The target is a DUF1858 domain-containing protein, or possibly one domain of it, with this sequence: MTVYYTIMGYFPVLRRKMDAEFKRVGFKNIKEKRWFLNKVLGKAPYLSNMSIMEMERVISELQKYNNVSEIE

Our binder is a nanobody, and it starts as: EVQLVESGGGVVQPGRSLRLSCAASGFTFSDHVMHWVRQAPGKGLEWIGNIWLGGGTLYNPSLKSLVTISRDDSTNTLYLQMNSLRAEDTAIYYCARVGDDGYTFGYWGKGTLVTVSS

Backbone model:
């Protein structure tokens, strides 16, 4: 069980990538981030509880934008 | 059924380059983030990197300068380019997709063996 959950190096790198993408696009607070999570995922999970699939999907959507003003 | 088939492994000399391929079927390849993972003899699984639907990539920092991941959605094929190979790069290389639970790599190929030896 733990072998499949402990692939070395991915989870921390993915989390840092998501945080960096939010910052790059210009999200300023948790309310804006949770709004975007709900837009993309249909729900707003706590950042600490996000699955790999959820983080990958959110990053994929963030990569479409250069600035938060482009969304909506 | 989901199938992932890696190819392109073999014996190469240190300092050389090698390109691995992964043929995907049984799912809509263009809709998924795809991953490369490796396992050296007697070691745990090591994540190499991924590639998003739009082609953006993310790499394990320890491997970033040595690898490049690409994809061709028209042929359902994932690629791993490896440069400046070293003996410690000897491993079985797998392509992978996150499983249906969203927390694990639930879909894997059989792997392709790369041996870096003089």
């Amino acid at each position: 069980m733990t072998v499949y959950y402990t692939i070395m190096g991915y989870f921390p790198v993915l989390r840092r990538k998501m945080d960096a993408e939010f910052k790059r696009v210009g999200f300023k607070n948790i309310k804006e981030k949770r709004w975007f999570l709900n837009k993309v995922l249909g729900k707003a999970p706590y950042l600490s509880n996000m699955s790999i699939m959820e983080m990958e999907r959110v990053i994929s959507e963030l990569q479409k934008y250069n600035n938060v003003s482009e969304i909506e | 059924e989901v199938q992932l088939v890696e190819s392109g492994g073999g014996v190469v000399q240190p300092g050389r380059s090698l390109r691995l391929s992964c043929a995907a079927s049984g799912f809509t390849f263009s809709d998924h983030v795809m991953h490369w993972v490796r396992q050296a003899p007697g070691k745990g699984l090591e994540w190499i990197g991924n590639i998003w639907l739009g082609g953006g990539t993310l790499y394990n920092p320890s491997l970033k300068s040595l690898v490049t991941i690409s994809r061709d959605d028209s042929t359902n094929t994932l690629y791993l380019q490896m440069n400046s190979l070293r003996a410690e790069d000897t491993a079985i290389y797998y392509c992978a997709r996150v499983g249906d639970d969203g927390y694990t790599f639930g879909y894997w190929g059989k792997g392709t063996l790369v041996t870096v030896s003089s």

The site is mostly helical. We number each chain sequentially, without an antibody scheme. From the binder's CDR1 and CDR2, His35 hydrogen-bonds to target Glu56, Asn50 to target Tyr10, and Trp52 lies against target Leu14, Glu56, Ile59 and Ser60. In CDR3, Gly102 bonds backbone to backbone with target Ile52 and Met53, while framework Trp47 covers target Tyr10 and Val13.

All structures and outcomes here come from computation, not measurement. Each candidate is compared with the parent, the best design so far, and changes are always in the binder.

## Candidate 1

Val98 to Trp with Thr104 to His is predicted to diminish binding. In the parent, Val98 grazes target Ile52, Met53 and Glu56, and Thr104 rests on target Tyr4. The candidate cannot be placed reliably, perhaps because tryptophan needs more room.

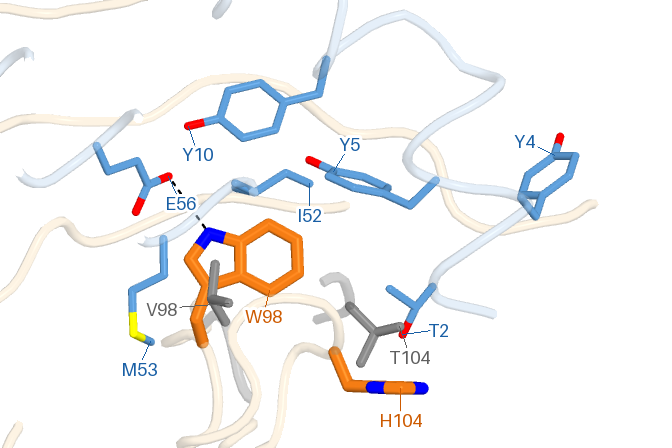
Val98 to Trp and Thr104 to His near target Tyr4, Ile52 and Met53, with old side chains gray, new ones orange and target residues blue. Each close-up shows one of several predicted models, with close polar atoms joined by dashes; some don't hold up in repeat predictions, and the text doesn't count them.

## Candidate 2

His35 to Asp, Asn50 to Tyr and Asp101 to Leu give a design that is inferior by the score. No dependable complex emerges. Asp101 has no steady contact to lose, but His35 and Asn50 both supply hydrogen bonds, and an aspartate facing target Glu56 may be repelled.

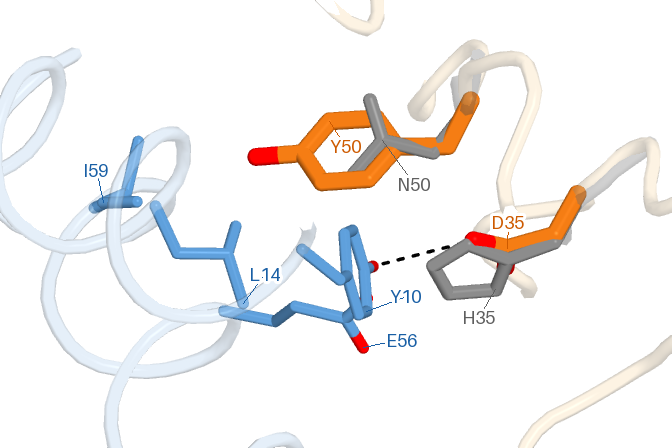
Asn50 to Tyr and His35 to Asp, with target Tyr10 and Glu56.

## Candidate 3

Trp52 to Phe with Leu53 to Thr is predicted to boost binding. Phenylalanine gives up the hydrogen bond to the target's Glu56 backbone and the packing on Ser60, but keeps Leu14, Glu56 and Ile59 and adds Gln63. Threonine hydrogen-bonds to target Ser60, which leucine only brushed. Either could help, and both carry forward.

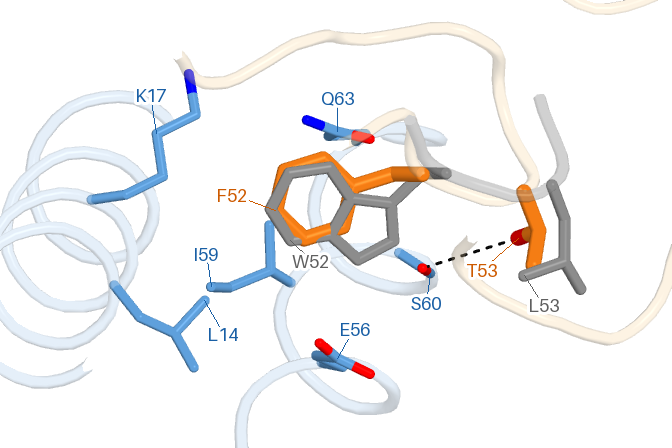
Trp52 to Phe and Leu53 to Thr, with target Leu14, Ile59, Ser60 and Gln63.

## Candidate 4

With Tyr103 to Leu and Thr104 to Ala, we expect a weaker binder. Tyrosine's packing on target Ser51 goes, and both new side chains merely skim the surface. Binder Val98 also leaves target Met53, and gains elsewhere on target Thr2 and Thr6 apparently do not compensate.

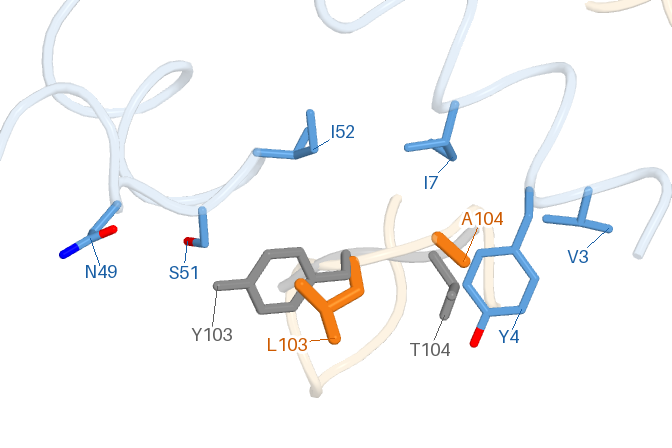
Tyr103 to Leu and Thr104 to Ala, with target Tyr4, Ile7 and Ser51.

## Candidate 5

Leu58 to His plus Tyr103 to Lys is far inferior by the score. Histidine keeps leucine's contacts with target Val13 and Lys17, lysine hardly reaches target Ser51, and binder Trp108 gains target Ile7. These modest shifts do not readily explain so large a drop.

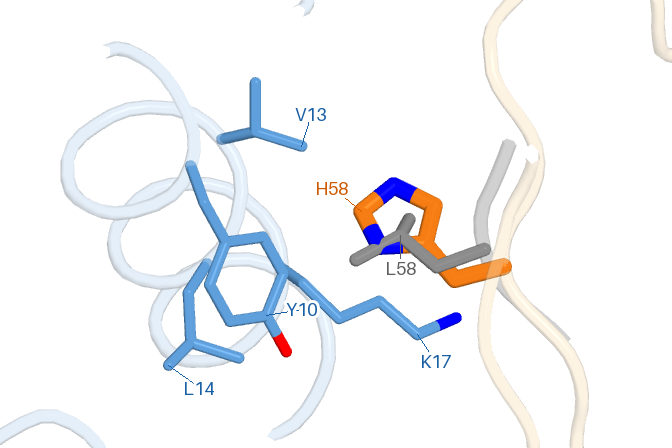
Leu58 to His, beside target Val13 and Lys17.

## Candidate 6

Together, Phe52 to Thr, Gly56 to Ser and Leu58 to Tyr are predicted to diminish binding sharply. The binder's placement becomes uncertain. Plausibly, a small polar threonine cannot replace a ring covering target Leu14 and Ile59, though the other changes may contribute.

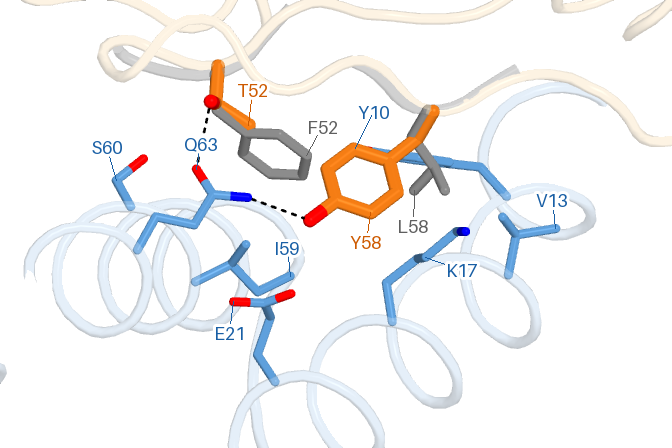
Phe52 to Thr and Leu58 to Tyr, with target Val13, Lys17 and Ile59.

## Candidate 7

Val33 to Lys with Phe105 to Met is expected to make a much weaker binder. In the parent, these positions rest on target Glu56 and Ile7, respectively. Lysine near glutamate sounds attractive, yet no reliable complex forms; its length, or the missing ring, may spoil the fit.

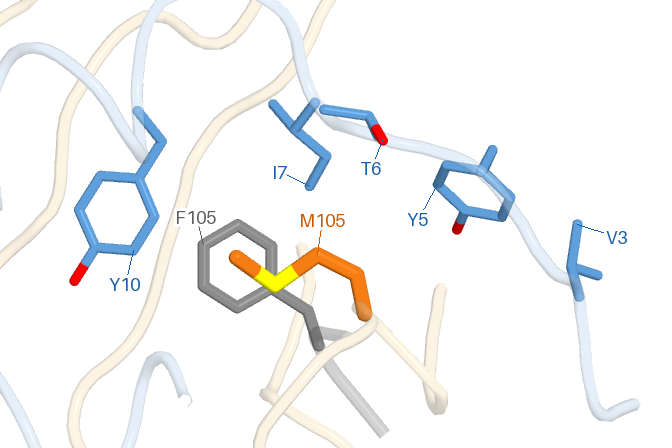
Phe105 to Met, near target Ile7 and Tyr10.

## Candidate 8

Change His35 to Val and Gly102 to Leu, and the result is far inferior by the score. We get no trustworthy arrangement to inspect. Valine cannot make histidine's hydrogen bond to target Glu56, and a side chain at 102 may obstruct the backbone's approach to target Ile52 and Met53.

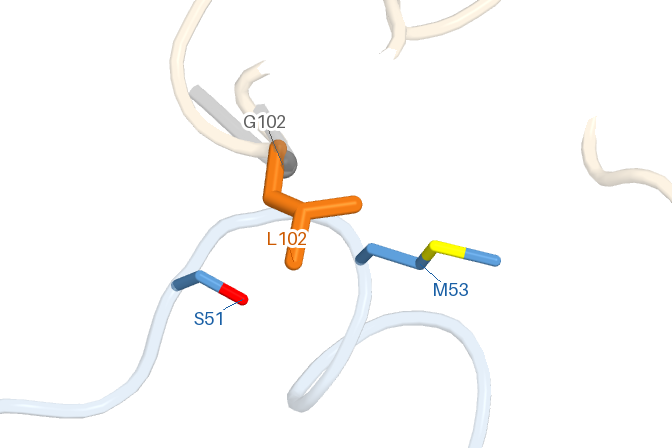
Gly102 to Leu, beside target Ser51 and Met53.

## Candidate 9

Thr53 to Leu, Tyr103 to Asn and Gly106 to Glu give a design that is superior by the score. The restored leucine lies against target Ser60 and bonds to it through its own backbone, so threonine's hydroxyl appears dispensable. Asparagine keeps tyrosine's contact with target Ser51, and its amide adds a hydrogen bond to the target's Ile52 backbone. Glu106 just brushes target Thr2, where glycine had no steady contact. We cannot divide the credit, and all three enter the parent.

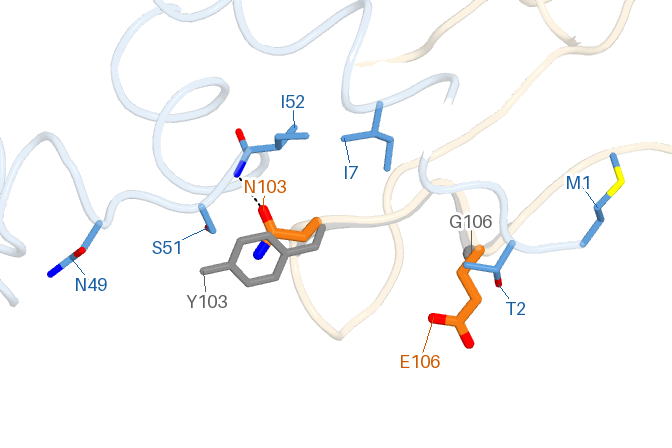
Tyr103 to Asn and Gly106 to Glu, with target Thr2, Ser51 and Ile52.

## Candidate 10

Gly56 to Asp, Thr104 to Pro and Phe105 to Ile are predicted to diminish binding greatly. Aspartate gains a salt bridge with target Lys17 and a hydrogen bond to Gln63. But proline trades target Thr2 and Tyr4 for Tyr5, isoleucine loses target Tyr10, and the binder's backbone bonds to target Ser60 and Ile52 disappear. Those losses seem to outweigh an appealing charge pair.

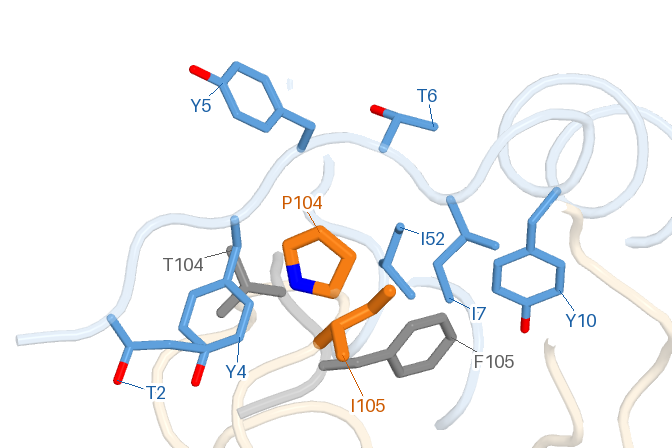
Phe105 to Ile and Thr104 to Pro, with target Tyr4, Tyr5 and Tyr10.

## Candidate 11

From Asn50 to Phe, Gly102 to Trp and Asn103 to Tyr, we expect a far weaker binder. The replaced residues all make hydrogen bonds, variously to target Tyr10, Ile52 and Met53. Bulky rings may crowd these close approaches, although the model is too uncertain to show it.

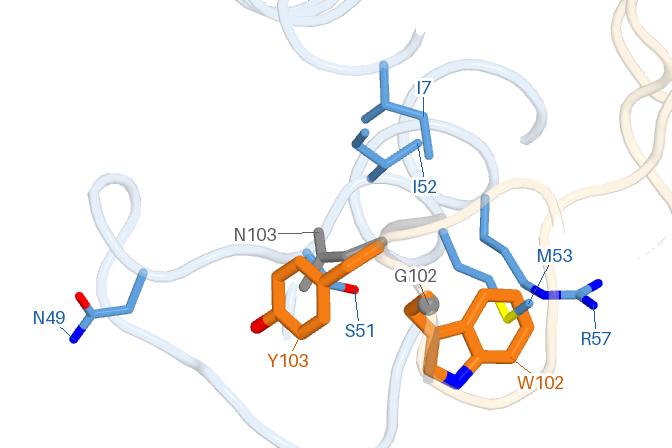
Asn103 to Tyr and Gly102 to Trp, laid onto the parent's pose near target Ser51, Ile52 and Met53.

## Candidate 12

Leu53 to Gly with Tyr59 to Asn is markedly inferior by the score. Glycine retains neither the packing nor the backbone bond to target Ser60, and position 59 loses its faint touch on target Val13. Added flexibility might also loosen CDR2.

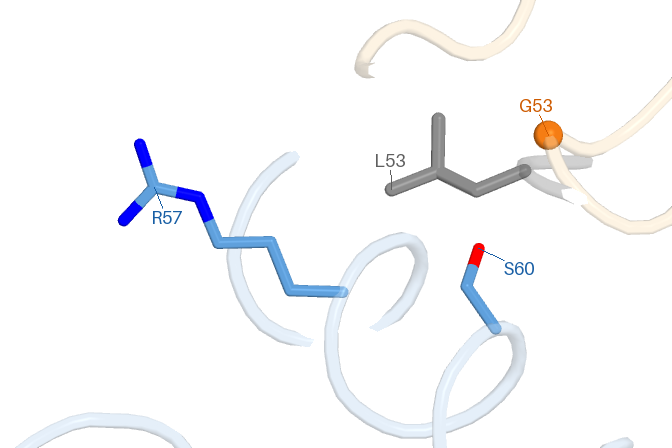
Leu53 to Gly, near target Arg57 and Ser60.

## Candidate 13

Val98 to Ala and Phe105 to Arg are predicted to diminish binding severely. The parent's valine meets target Met53, and its phenylalanine meets target Ile7 and Tyr10. The candidate finds no convincing placement, possibly because it shrinks one hydrophobic contact and puts a charge into the other.

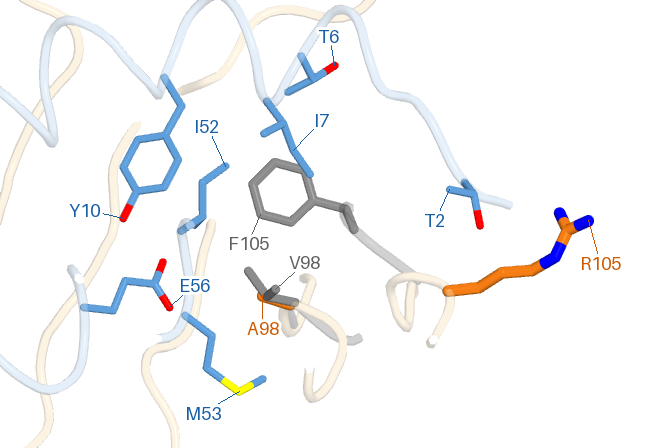
Phe105 to Arg and Val98 to Ala, overlaid on the parent's pose with target Ile7, Tyr10 and Met53.

## Candidate 14

With Asp31 to Glu and Phe105 to Tyr, the design is expected to be a weaker binder. Position 31 loses its backbone hydrogen bond to target Arg57. Tyrosine keeps target Ile7 but loses Tyr10, so even an added hydroxyl may sit poorly here.

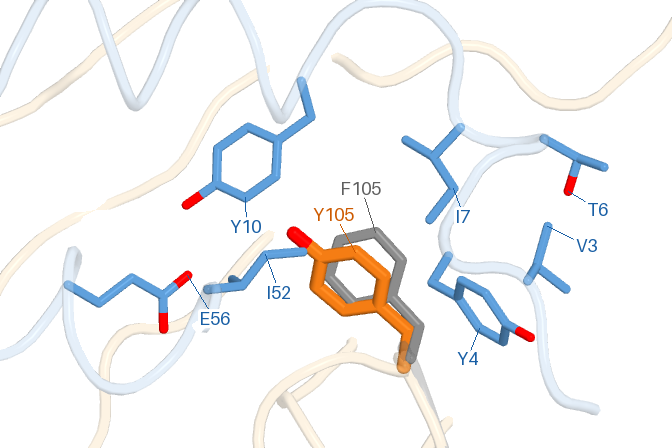
Phe105 to Tyr, with target Ile7 and Tyr10.

## Candidate 15

Leu58 to Thr plus Asn103 to Val comes out far inferior by the score. Without a credible complex, we reason from the parent: threonine offers less hydrophobic surface to target Val13, Leu14 and Lys17, and valine's side chain cannot hydrogen-bond to the target's Ile52 backbone.

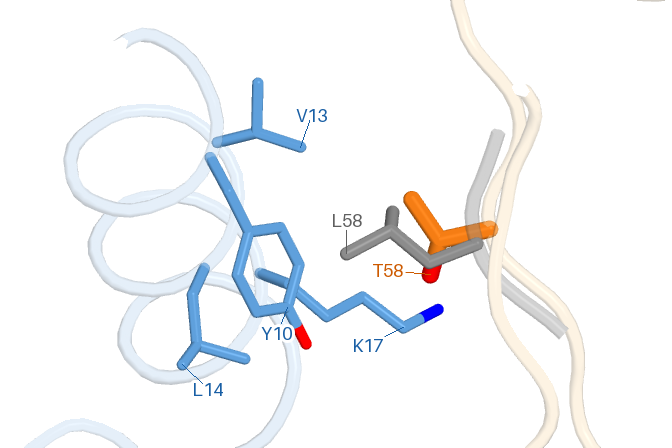
Leu58 to Thr, beside target Val13, Leu14 and Lys17.

## Candidate 16

Asp31 to Glu with Met34 to Val is predicted to boost binding. Neither new residue holds a steady target contact, and the bonds from binder 31 to target Arg57 and binder Asn50 to target Tyr10 are lost. However, framework Val37, Leu45 and Trp47 now gather on target Met8. Since Glu31 also appears in candidate 14, an indirect effect of Val34 is plausible but unproven. Both changes carry forward.

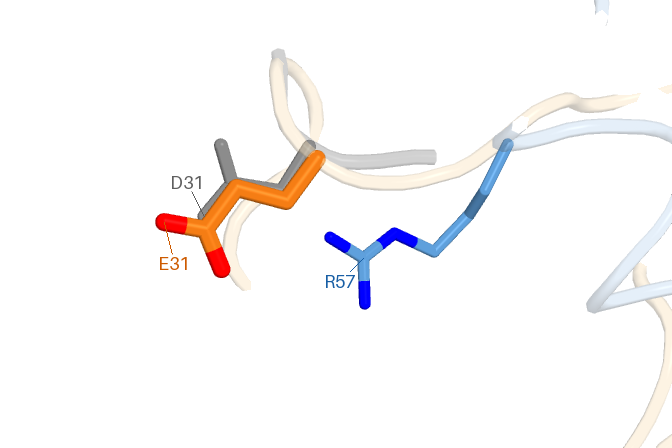
Asp31 to Glu, near target Arg57.

## Candidate 17

Phe52 to Trp and Asn103 to Tyr are expected to give a much weaker binder. Both restore starting residues, yet the complex is now poorly defined. In the parent, Phe52 spans target Leu14, Lys17, Glu56, Ile59, Ser60 and Gln63, while Asn103 bonds to the backbones of target Tyr5 and Ile52. This arrangement may leave little room for larger side chains.

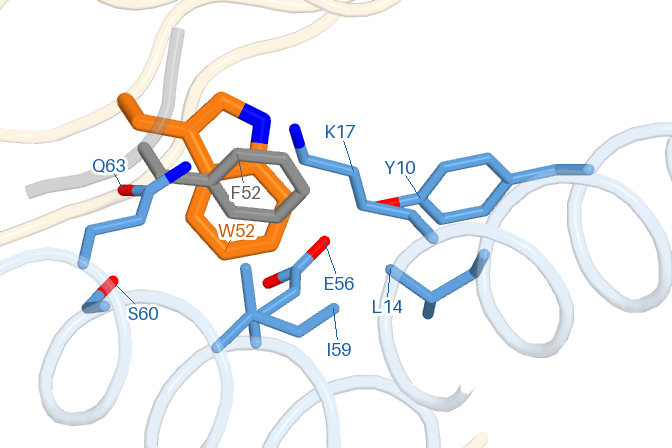
Phe52 to Trp, with target Leu14, Glu56, Ile59 and Gln63.

## What this target wants

The best design is candidate 16, far superior to the start by the score, with a moderately confident predicted interface. It carries Asp31 to Glu, Met34 to Val, Trp52 to Phe, Tyr103 to Asn and Gly106 to Glu: EVQLVESGGGVVQPGRSLRLSCAASGFTFSEHVVHWVRQAPGKGLEWIGNIFLGGGTLYNPSLKSLVTISRDDSTNTLYLQMNSLRAEDTAIYYCARVGDDGNTFEYWGKGTLVTVSS

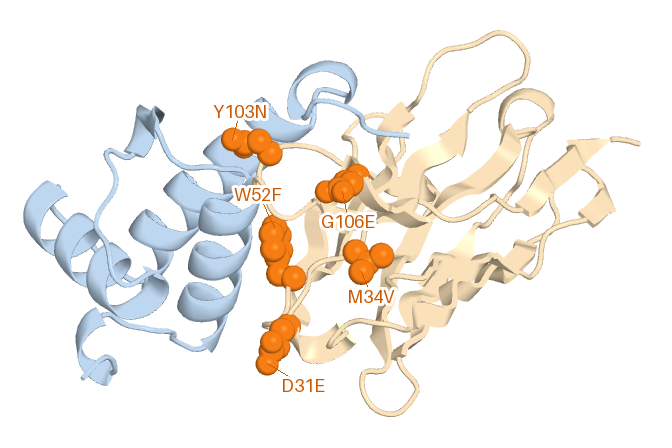
The whole final complex, with the target pale blue, the binder pale orange and side chains that differ from the start as orange spheres.

Because changes always come in groups, our lessons are inferences. The predictions favor well-sized hydrophobic side chains on the binder: Phe52 against target Leu14 and Ile59, Leu58 against Val13 and Lys17, Leu53 against Ser60, and Phe105 against Met8 and Tyr10. Framework Val37, Leu45, Trp47 and Trp108 extend that cover over the target's N-terminal region.

They also favor compact polar contacts: binder His35 bonding to target Glu56, with binder Val33 alongside, and Gly102 and Asn103 meeting the target's backbone around Ile52. They disfavor designs that add bulk at binder positions 98 or 102, strip side chains from 52 or 53, replace Phe105 or Leu58, or gain a salt bridge at the cost of packing and backbone hydrogen bonds.